# Side-chain swaps at the interface of a nanobody and a MoaD/ThiS family protein

A phenylalanine, grouped with two tyrosines on the target's β-strands, marks the site examined here. Beside this aromatic patch, a short helix presents serine, alanine, lysine and arginine. The target is a MoaD/ThiS family protein from an Alphaproteobacteria bacterium, and the binder is a 119-residue nanobody. All structures and effects on binding are a prediction model's estimates, presumably reasonable but not measured.

Target sequence: MATVRFTSALKRFLAAPPAEVAGATVGEALAAVFEARPALRGYVLDDQGALRRHVAVYIGGEAVRDRVKLSDPIGPEDDIYVFQALTGG

Starting nanobody: QVKLQESGGGLVQPGESLTLSCAVSVRLSSINEMGWYRQAPGKQREMVASIDSGGDTLYLDSVKGRFTVSRDNTKNTVKLQMNSLKPEDTAIYYCNALQPGRYTLGNYWGQGTQVTVSS

In silico complex, binder last:
Amino acid sequence: MATVRFTSALKRFLAAPPAEVAGATVGEALAAVFEARPALRGYVLDDQGALRRHVAVYIGGEAVRDRVKLSDPIGPEDDIYVFQALTGG
Amino acid sequence: QVKLQESGGGLVQPGESLTLSCAVSVRLSSINEMGWYRQAPGKQREMVASIDSGGDTLYLDSVKGRFTVSRDNTKNTVKLQMNSLKPEDTAIYYCNALQPGRYTLGNYWGQGTQVTVSS
């Protein structure tokens, strides 16, 4: 199962520990997290289901490419990092 | 390239305190999140404490109230104050830094420092 990790600011606000989730894409992994913790969805996604402009997601060391459909593939040993408020540009 | 160097580990008795320090080779303002992790023999590495650039902290439940993470942007260091140490806190402690970029995530680790609490 892939592990979804949030920054300290978001985890503290929502009490969202790292989550072990199933899924073939980053979008499916996030959906599983949001099923367990619905309040997180609005901090990560806009109302169209795309990543909010100030949110960055990484699969291991690589930024996700599909910010709209979140179709990037994931494997069962992947770490998915979710960061809020990328500053500088 | 971010380089991290831990110090302050050692052998102590139960109930004693230690302060771990992590020297960071870049300005802490360029680092989104700093963390302390630990790994005991035969166990998976676990997050102990983290602190982000805004000063927000998070702790492993078993160390809450005993451990305090702090950062000093002037000295480019992150510290872990460990009070009321217990034998189960025995582990190698690692400093971690996360530096998100446009295309890649910088994920840097120190070499670790041993903390041993005698049983």
């Amino acid at each position: 199962m892939a592990t979804v990790r949030f920054t300290s600011a978001l985890k503290r606000f929502l009490a969202a520990p790292p989550a072990e989730v199933a899924g073939a894409t980053v979008g499916e992994a996030l959906a599983a997290v949001f099923e367990a913790r619905p309040a997180l969805r609005g901090y990560v996604l806009d109302d169209q289901g795309a990543l909010r402009r100030h949110v960055a997601v990484y699969i291991g060391g690589e930024a996700v490419r599909d910010r709209v459909k979140l179709s990037d593939p994931i494997g069962p040993e992947d770490d998915i990092y979710v960061f809020q408020a990328l500053t500088g540009g | 390239q971010v380089k991290l160097q831990e110090s302050g580990g050692g052998l102590v008795q139960p109930g004693e305190s230690l302060t771990l320090s992590c020297a960071v080779s870049v300005r802490l303002s360029s680092i989104n999140e700093m963390g302390w992790y630990r790994q005991a023999p035969g166990k998976q590495r676990e997050m102990v404490a983290s602190i982000d650039s805004g000063g927000d902290t998070l702790y492993l439940d078993s160390v809450k109230g005993r451990f305090t993470v702090s950062r000093d942007n002037t000295k480019n260091t992150v510290k872990l104050q460990m009070n009321s140490l217990k034998p189960e806190d025995t582990a190698i402690y690692y400093c971690n830094a996360l530096q998100p970029g446009r295309y890649t995530l910088g994920n840097y680790w120190g070499q670790g420092t041993q903390v041993t609490v005698s049983s």

Numbering runs sequentially along each chain and follows no antibody scheme. Initially, the binder's CDR3 loop covers target Tyr58, Tyr81 and Phe83. CDR1 reaches target Phe83, Thr7 and Ser8, and CDR2 faces the helix. Each trial is built on, and compared with, the best design so far, called the template.

## The aromatic patch and the neighboring serine

Trial 1, S29R+L98M, leaves predicted binding about the same, and the starting design remains the template. Binder position 29 has no stable target contact as either serine or arginine. Binder Met98 lies against target Tyr81 and Phe83 as leucine does, suggesting that a flexible hydrophobic chain of similar size can serve there. Binder Pro100 loses contact with target Leu86 at no evident net cost.

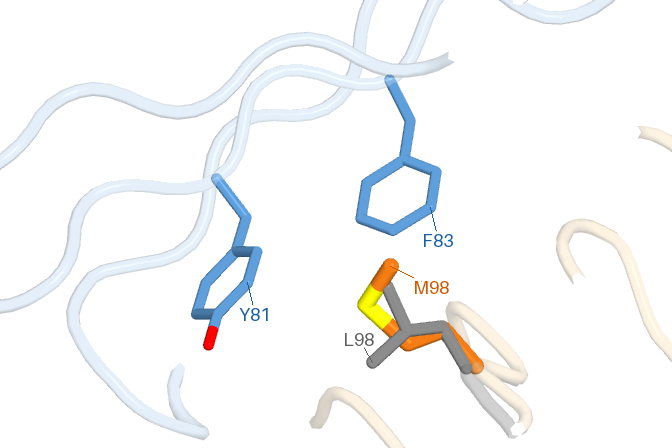
L98M beside target Tyr81 and Phe83, with the old side chain in gray, the new one in orange and target residues in blue. These views use one predicted model apiece and draw its polar contacts as dashes; the text goes by what most predictions agree on, which may be fewer bonds.

In trial 2, N32G+T104V is predicted to strengthen binding and becomes the template. Binder Asn32 rests against target Phe83, which glycine only grazes. Binder Val104 keeps threonine's marginal contact with target Tyr58 and Gly61 but no longer reaches Glu62. These diminished contacts do not explain the gain, and neither swap can be credited alone.

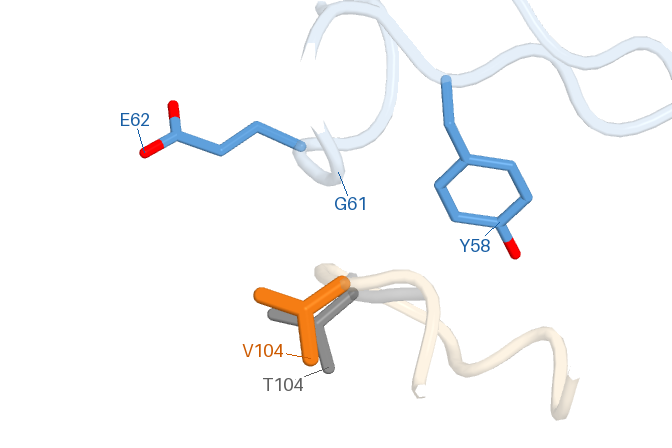
T104V near target Tyr58, Gly61 and Glu62.

With G32N+S50T in trial 3, predicted affinity falls, so the template is kept. Binder Asn32 regains its contact with target Phe83, and binder Thr50 preserves serine's hydrogen bond to target Ser8. Binder Glu33, however, loses contact with target Thr7. Either swap could be responsible, and a restored contact evidently does not guarantee a better prediction.

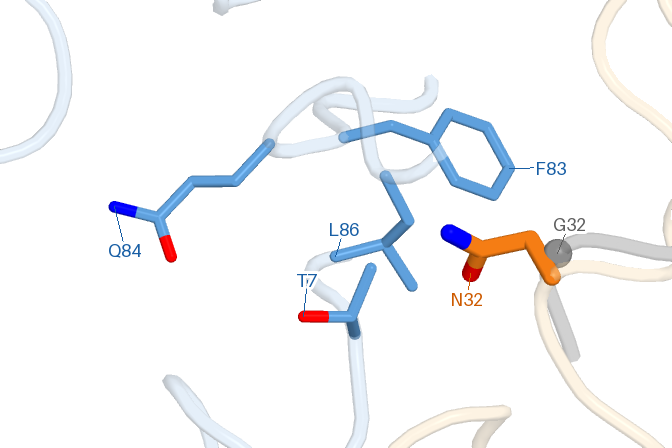
G32N with target Thr7, Phe83, Gln84 and Leu86.

Trial 4, S50R+Y103N, is strongly disfavored by the calculation and is dropped. Binder Arg50 loses the hydrogen bond to target Ser8 without finding another partner, and binder Glu33 again leaves target Thr7. Binder position 103 bonds to target Ala63 through main-chain atoms, a link that asparagine retains. The contacts thus point tentatively to arginine, a long cationic chain in place of a small hydroxyl.

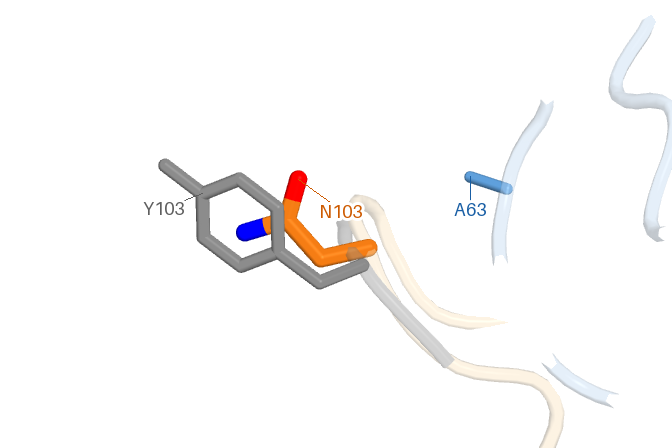
Y103N next to target Ala63.

For S50Y+P100A, trial 5, predicted binding is much weaker, and the template stands. The variant cannot be placed reliably, so its contacts are unknown. In the template, binder Ser50 bonds to target Ser8, while binder Pro100 sits against target Tyr58, Phe83 and Leu86. Tyrosine may crowd the helix, and alanine may sacrifice both nonpolar surface and the loop rigidity that proline provides.

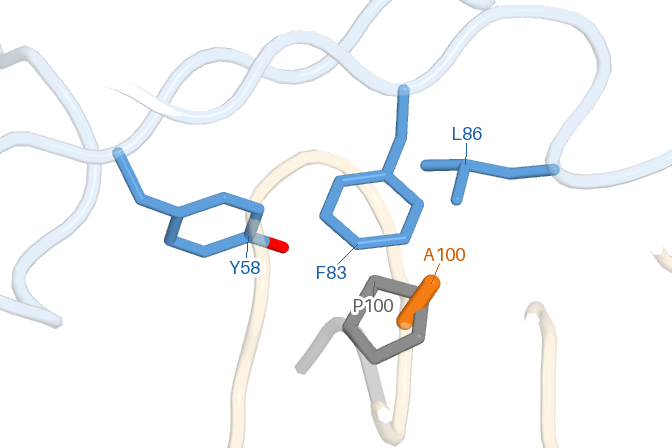
P100A laid onto the earlier design's pose, with target Tyr58, Phe83 and Leu86.

Trial 6 introduces I51V+L98F, and predicted affinity falls sharply; neither swap is kept. Binder Val51 loses isoleucine's faint contact with target Ser8. Binder Phe98 still meets target Tyr81 and Phe83, so the contacts say little about so large a loss. A rigid ring may fit the patch less well than leucine or methionine, or valine may alter the support beneath CDR2.

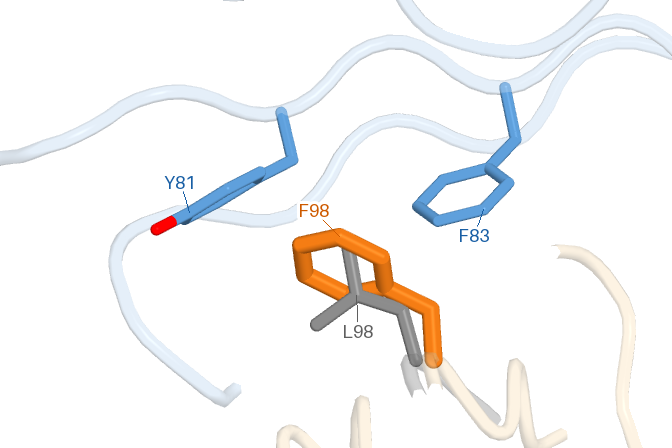
L98F beside target Tyr81 and Phe83.

## The helix and the loop around target Gly61

In trial 7, E33L+D52V is computed to be highly unfavorable and is discarded. In the template, binder Glu33 touches target Thr7, hydrogen-bonds to the side chain and backbone of Ser8, and forms a salt bridge with Lys11. Binder Asp52 lies against target Ser8 and bonds to the backbone of Ala9. The variant has no dependable binding geometry, plausibly because nonpolar side chains cannot replace these carboxylate interactions.

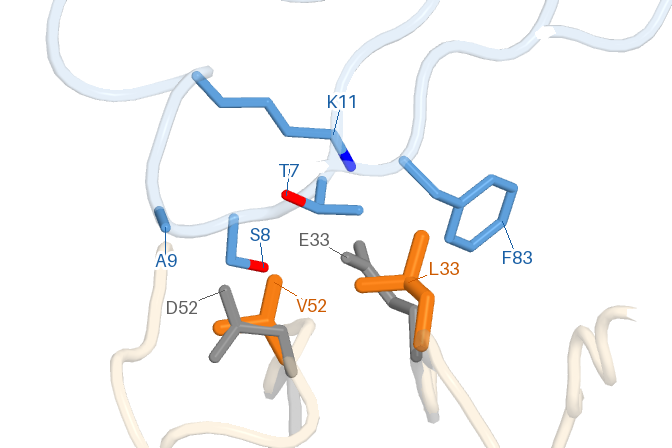
E33L+D52V laid onto the earlier design's pose, with target Thr7, Ser8, Ala9, Lys11 and Phe83.

Trial 8 introduces L58Y+V104T, and predicted affinity rises, making this variant the template. Binder Leu58 contacts only target Lys11, whereas tyrosine spans Ser8, Lys11, Arg12 and Pro17. Nearby, binder Met47 gains contact with target Lys11, binder Ser50 hydrogen-bonds to that lysine, and the backbone of binder Ile51 bonds to target Ser8. The restored binder Thr104 merely brushes target Tyr58, Gly61 and Glu62. Broader coverage of the helix by the ring is the likelier explanation, although the swaps are not tested separately.

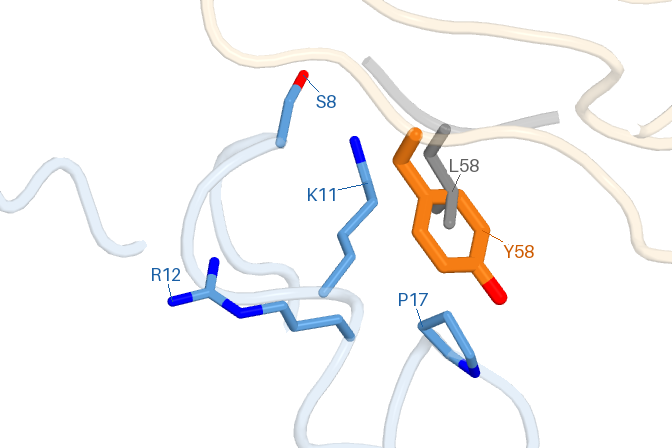
L58Y with target Ser8, Lys11, Arg12 and Pro17.

Y58K+L105N, trial 9, is predicted to weaken binding greatly and is not adopted. Binder Leu105 normally nestles among target Tyr58, Gly61, Tyr81 and Phe83, with a main-chain hydrogen bond to Gly61. No trustworthy complex emerges for the variant. Polar asparagine probably suits this aromatic patch poorly, while lysine at binder position 58 would replace the ring with a positive charge near target Lys11 and Arg12.

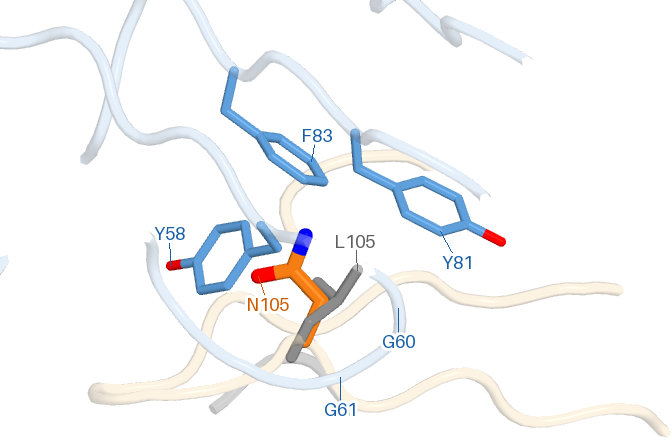
L105N laid onto the earlier design's pose, with target Tyr58, Gly60, Gly61, Tyr81 and Phe83.

With D52G+Y103F in trial 10, predicted binding is far weaker, and the template is unchanged. Binder Gly52 gives up aspartate's contact with target Thr7 and its hydrogen bonds to Ser8 and Ala9, keeping only slight contact with Ser8. Binder Ile51 also loses its bond to that serine, though binder Glu33 gains contact there. Since binder Phe103 retains the main-chain link to target Ala63, disruption of the polar network at the helix is the more plausible cause.

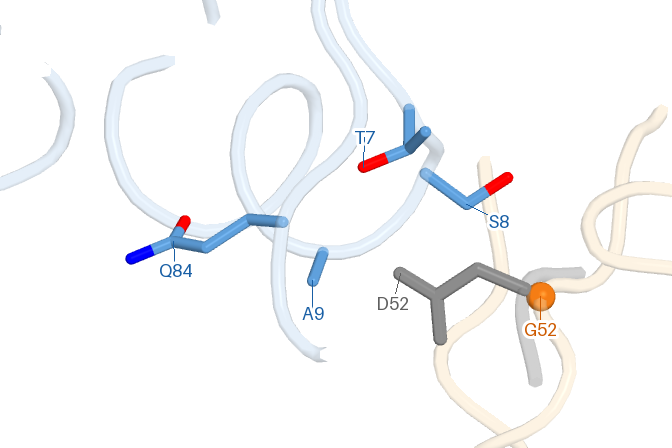
D52G near target Thr7, Ser8, Ala9 and Gln84.

Trial 11, D56F+R102H, is computed to be roughly neutral and is not carried forward. Binder Phe56 lies against target Ser8 and Ala9 as aspartate does, but lacks its backbone hydrogen bond to Ser8. Binder position 102 stays peripheral, skimming target Ala63 and Gly89 as arginine and only Ala63 as histidine. Elsewhere, binder Met47 leaves target Lys11, binder Asp52 loses its bond to the target Ser8 backbone, and binder Glu33 gains contact with that serine. This edge of CDR2 appears not to require a carboxylate.

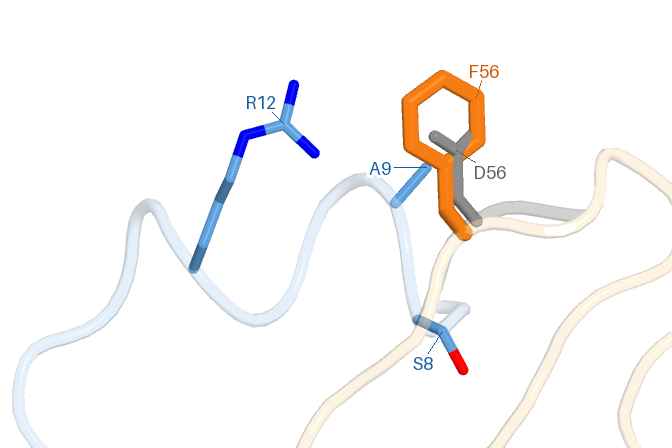
D56F beside target Ser8, Ala9 and Arg12.

In trial 12, Y58L+L105S is heavily disfavored by the calculation and is set aside. The variant's placement is uncertain, leaving only the old contacts as a guide. Leucine at binder position 58 would cover less of the helix, but earlier templates are placed on the target with it. Suspicion therefore falls more on binder Ser105, which is probably too small and polar to replace leucine among the target's aromatic rings.

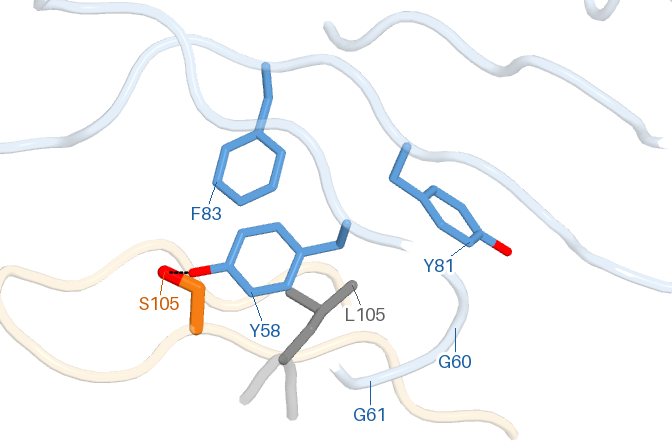
L105S with target Tyr58, Gly60, Gly61, Tyr81 and Phe83.

## The target's C-terminal strand and tail

Trial 13 makes L98I+N107G, and predicted affinity falls steeply, so the template is retained. Binder Leu98 ordinarily lies against target Tyr81 and Phe83, with binder Asn107 just reaching Tyr81. The model finds no convincing arrangement for the variant. Isoleucine's branch near the backbone may fit badly where leucine and methionine are accepted, or glycine may loosen the base of CDR3.

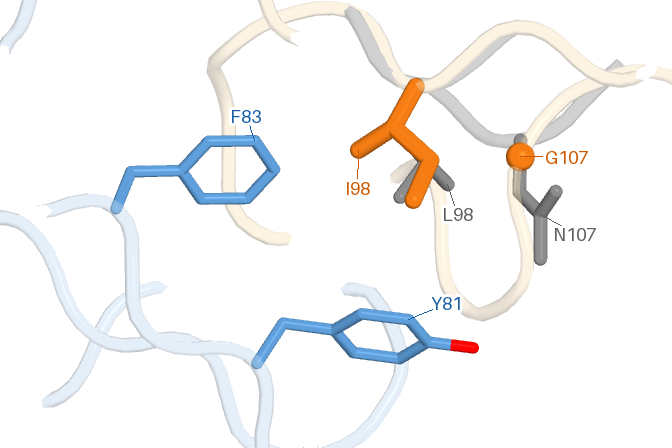
L98I+N107G laid onto the earlier design's pose, with target Tyr81 and Phe83.

S53E+T104K, trial 14, leaves predicted affinity essentially level, and the template stays. Binder Glu53 trades serine's glancing contact with target Ala85 for close contact and a hydrogen bond with Thr87. Binder Lys104 forms a salt bridge with target Glu62, which threonine only brushes. Such polar pairings at the rim may do little more than repay the cost of displacing water and ordering long side chains.

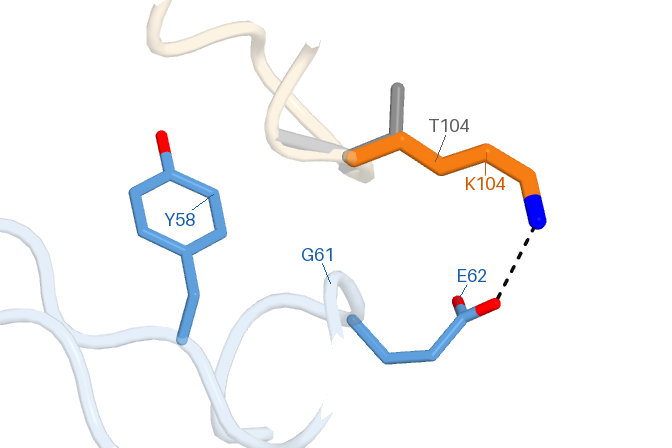
T104K near target Tyr58, Gly61 and Glu62.

In trial 15, G32R+S50T is computed to be favorable and becomes the template. Where glycine hardly reaches target Phe83, binder Arg32 lies along Phe83 and Leu86 and hydrogen-bonds to the backbone of Gln84. Its long aliphatic stem and polar tip suit this mixed surface. Binder Thr50 keeps the bond to target Ser8 but loses that to Lys11, while binder Asp52 and Tyr58 lose contact with target Thr7 and Ser8, respectively. Because S50T also appears in the disfavored trial 3, arginine is the likelier contributor, though the backgrounds differ.

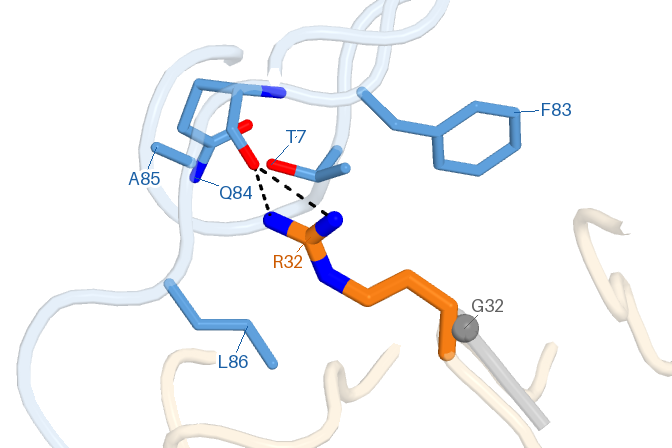
G32R with target Thr7, Phe83, Gln84, Ala85 and Leu86.

## The surroundings of target Ser8, Lys11 and Gly61

For Y58N+T104I, trial 16, predicted binding is much weaker, and both swaps are dropped. Binder Asn58 still touches target Lys11 but lacks tyrosine's reach to Pro17. Binder Glu33 also leaves target Thr7, binder Met47 leaves Lys11, and binder Ile51 loses its bond to Ser8. Binder Ile104 makes the same marginal contacts as threonine, suggesting that the loss stems from removing a ring that steadies the helix-facing surface.

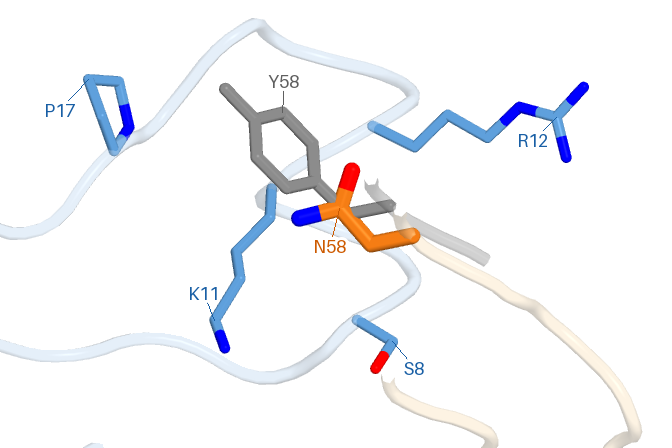
Y58N beside target Ser8, Lys11, Arg12 and Pro17.

Trial 17, D52L+L105V, is predicted to weaken binding severely and is rejected. The modelled complex is too uncertain to yield contacts. Leucine cannot reproduce the side-chain hydrogen bond from binder Asp52 to the backbone of target Ala9. Valine keeps binder position 105 hydrophobic but may be too short to reach across the aromatic patch. Either defect could account for the result.

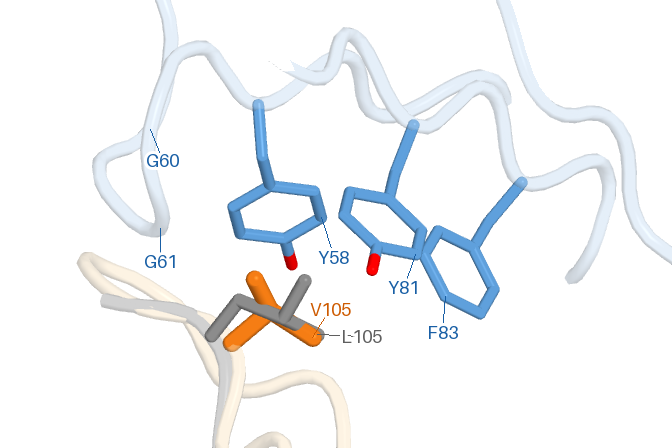
L105V laid onto the earlier design's pose, with target Tyr58, Gly60, Gly61, Tyr81 and Phe83.

With E33I+T50S in trial 18, predicted affinity falls markedly, and the template holds. Binder Ile33 only grazes target Thr7 and Phe83, lacking glutamate's hydrogen bonds to Ser8 and salt bridge with Lys11. Binder Ser50 and Ile51 lose their bonds to target Ser8, binder Asp52 no longer rests against it, and binder Met47 leaves target Lys11. Serine serves at position 50 in earlier templates, so removal of the glutamate is the probable cause.

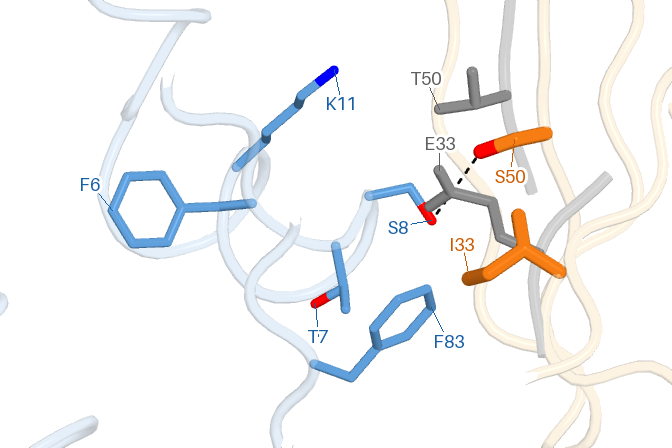
E33I+T50S with target Phe6, Thr7, Ser8, Lys11 and Phe83.

Trial 19, E33L+T50N, is strongly disfavored by the calculation and is not kept. Binder Leu33 retains contact with target Thr7 but none of glutamate's polar interactions, and binder Asn50 approaches target Ser8 without threonine's hydrogen bond. Binder Met47 loses contact with target Lys11, and binder Ile51 and Asp56 lose interactions with Ser8. Nonpolar contact at position 33 seems a poor substitute for the carboxylate, though asparagine may add to the loss.

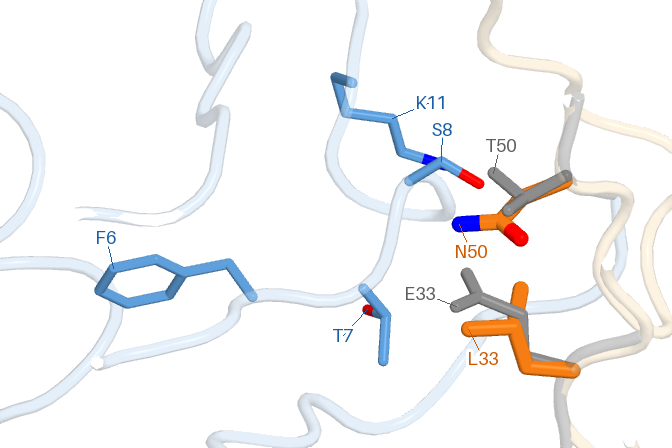
E33L+T50N with target Phe6, Thr7, Ser8 and Lys11.

## The interface as a whole

The best design is the template from trial 15. It differs from the start by N32R+S50T+L58Y, its predicted binding is much stronger, and its interface is modelled with confidence.

Final nanobody: QVKLQESGGGLVQPGESLTLSCAVSVRLSSIREMGWYRQAPGKQREMVATIDSGGDTYYLDSVKGRFTVSRDNTKNTVKLQMNSLKPEDTAIYYCNALQPGRYTLGNYWGQGTQVTVSS

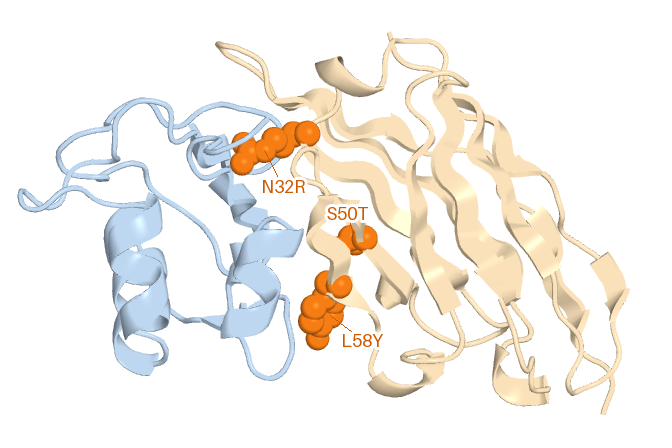
The whole final complex, with the target in pale blue, the binder in pale orange and side chains that differ from the start as orange spheres.

At the target's helix, the predictions favor a polar network bordered by an aromatic ring. Binder Glu33 engages target Ser8 and Lys11, binder Asp52 engages Ser8 and Ala9, and a small hydroxyl side chain at binder position 50 bonds to Ser8. Tyrosine at binder position 58 covers target Lys11 and Pro17.

At the aromatic patch, they favor well-fitted nonpolar side chains on the binder: leucine at 105, leucine or methionine at 98, and proline at 100. Arginine at binder position 32 extends this coverage across target Phe83 and Leu86. The backbones of binder residues 101, 103 and 105 add hydrogen bonds to target Tyr58, Ala63 and Gly61, respectively, and binder Asn107 bonds to target Tyr81.

Because the swaps come in pairs, preferences at single positions remain inferences. The predictions disfavor designs that remove the carboxylate at binder position 33 or 52, put a bulky residue at 50, give up the ring at 58, place phenylalanine or isoleucine at 98, or make 105 smaller or polar. Added polar contacts at the rim, from binder positions 53 and 104, bring no evident predicted gain.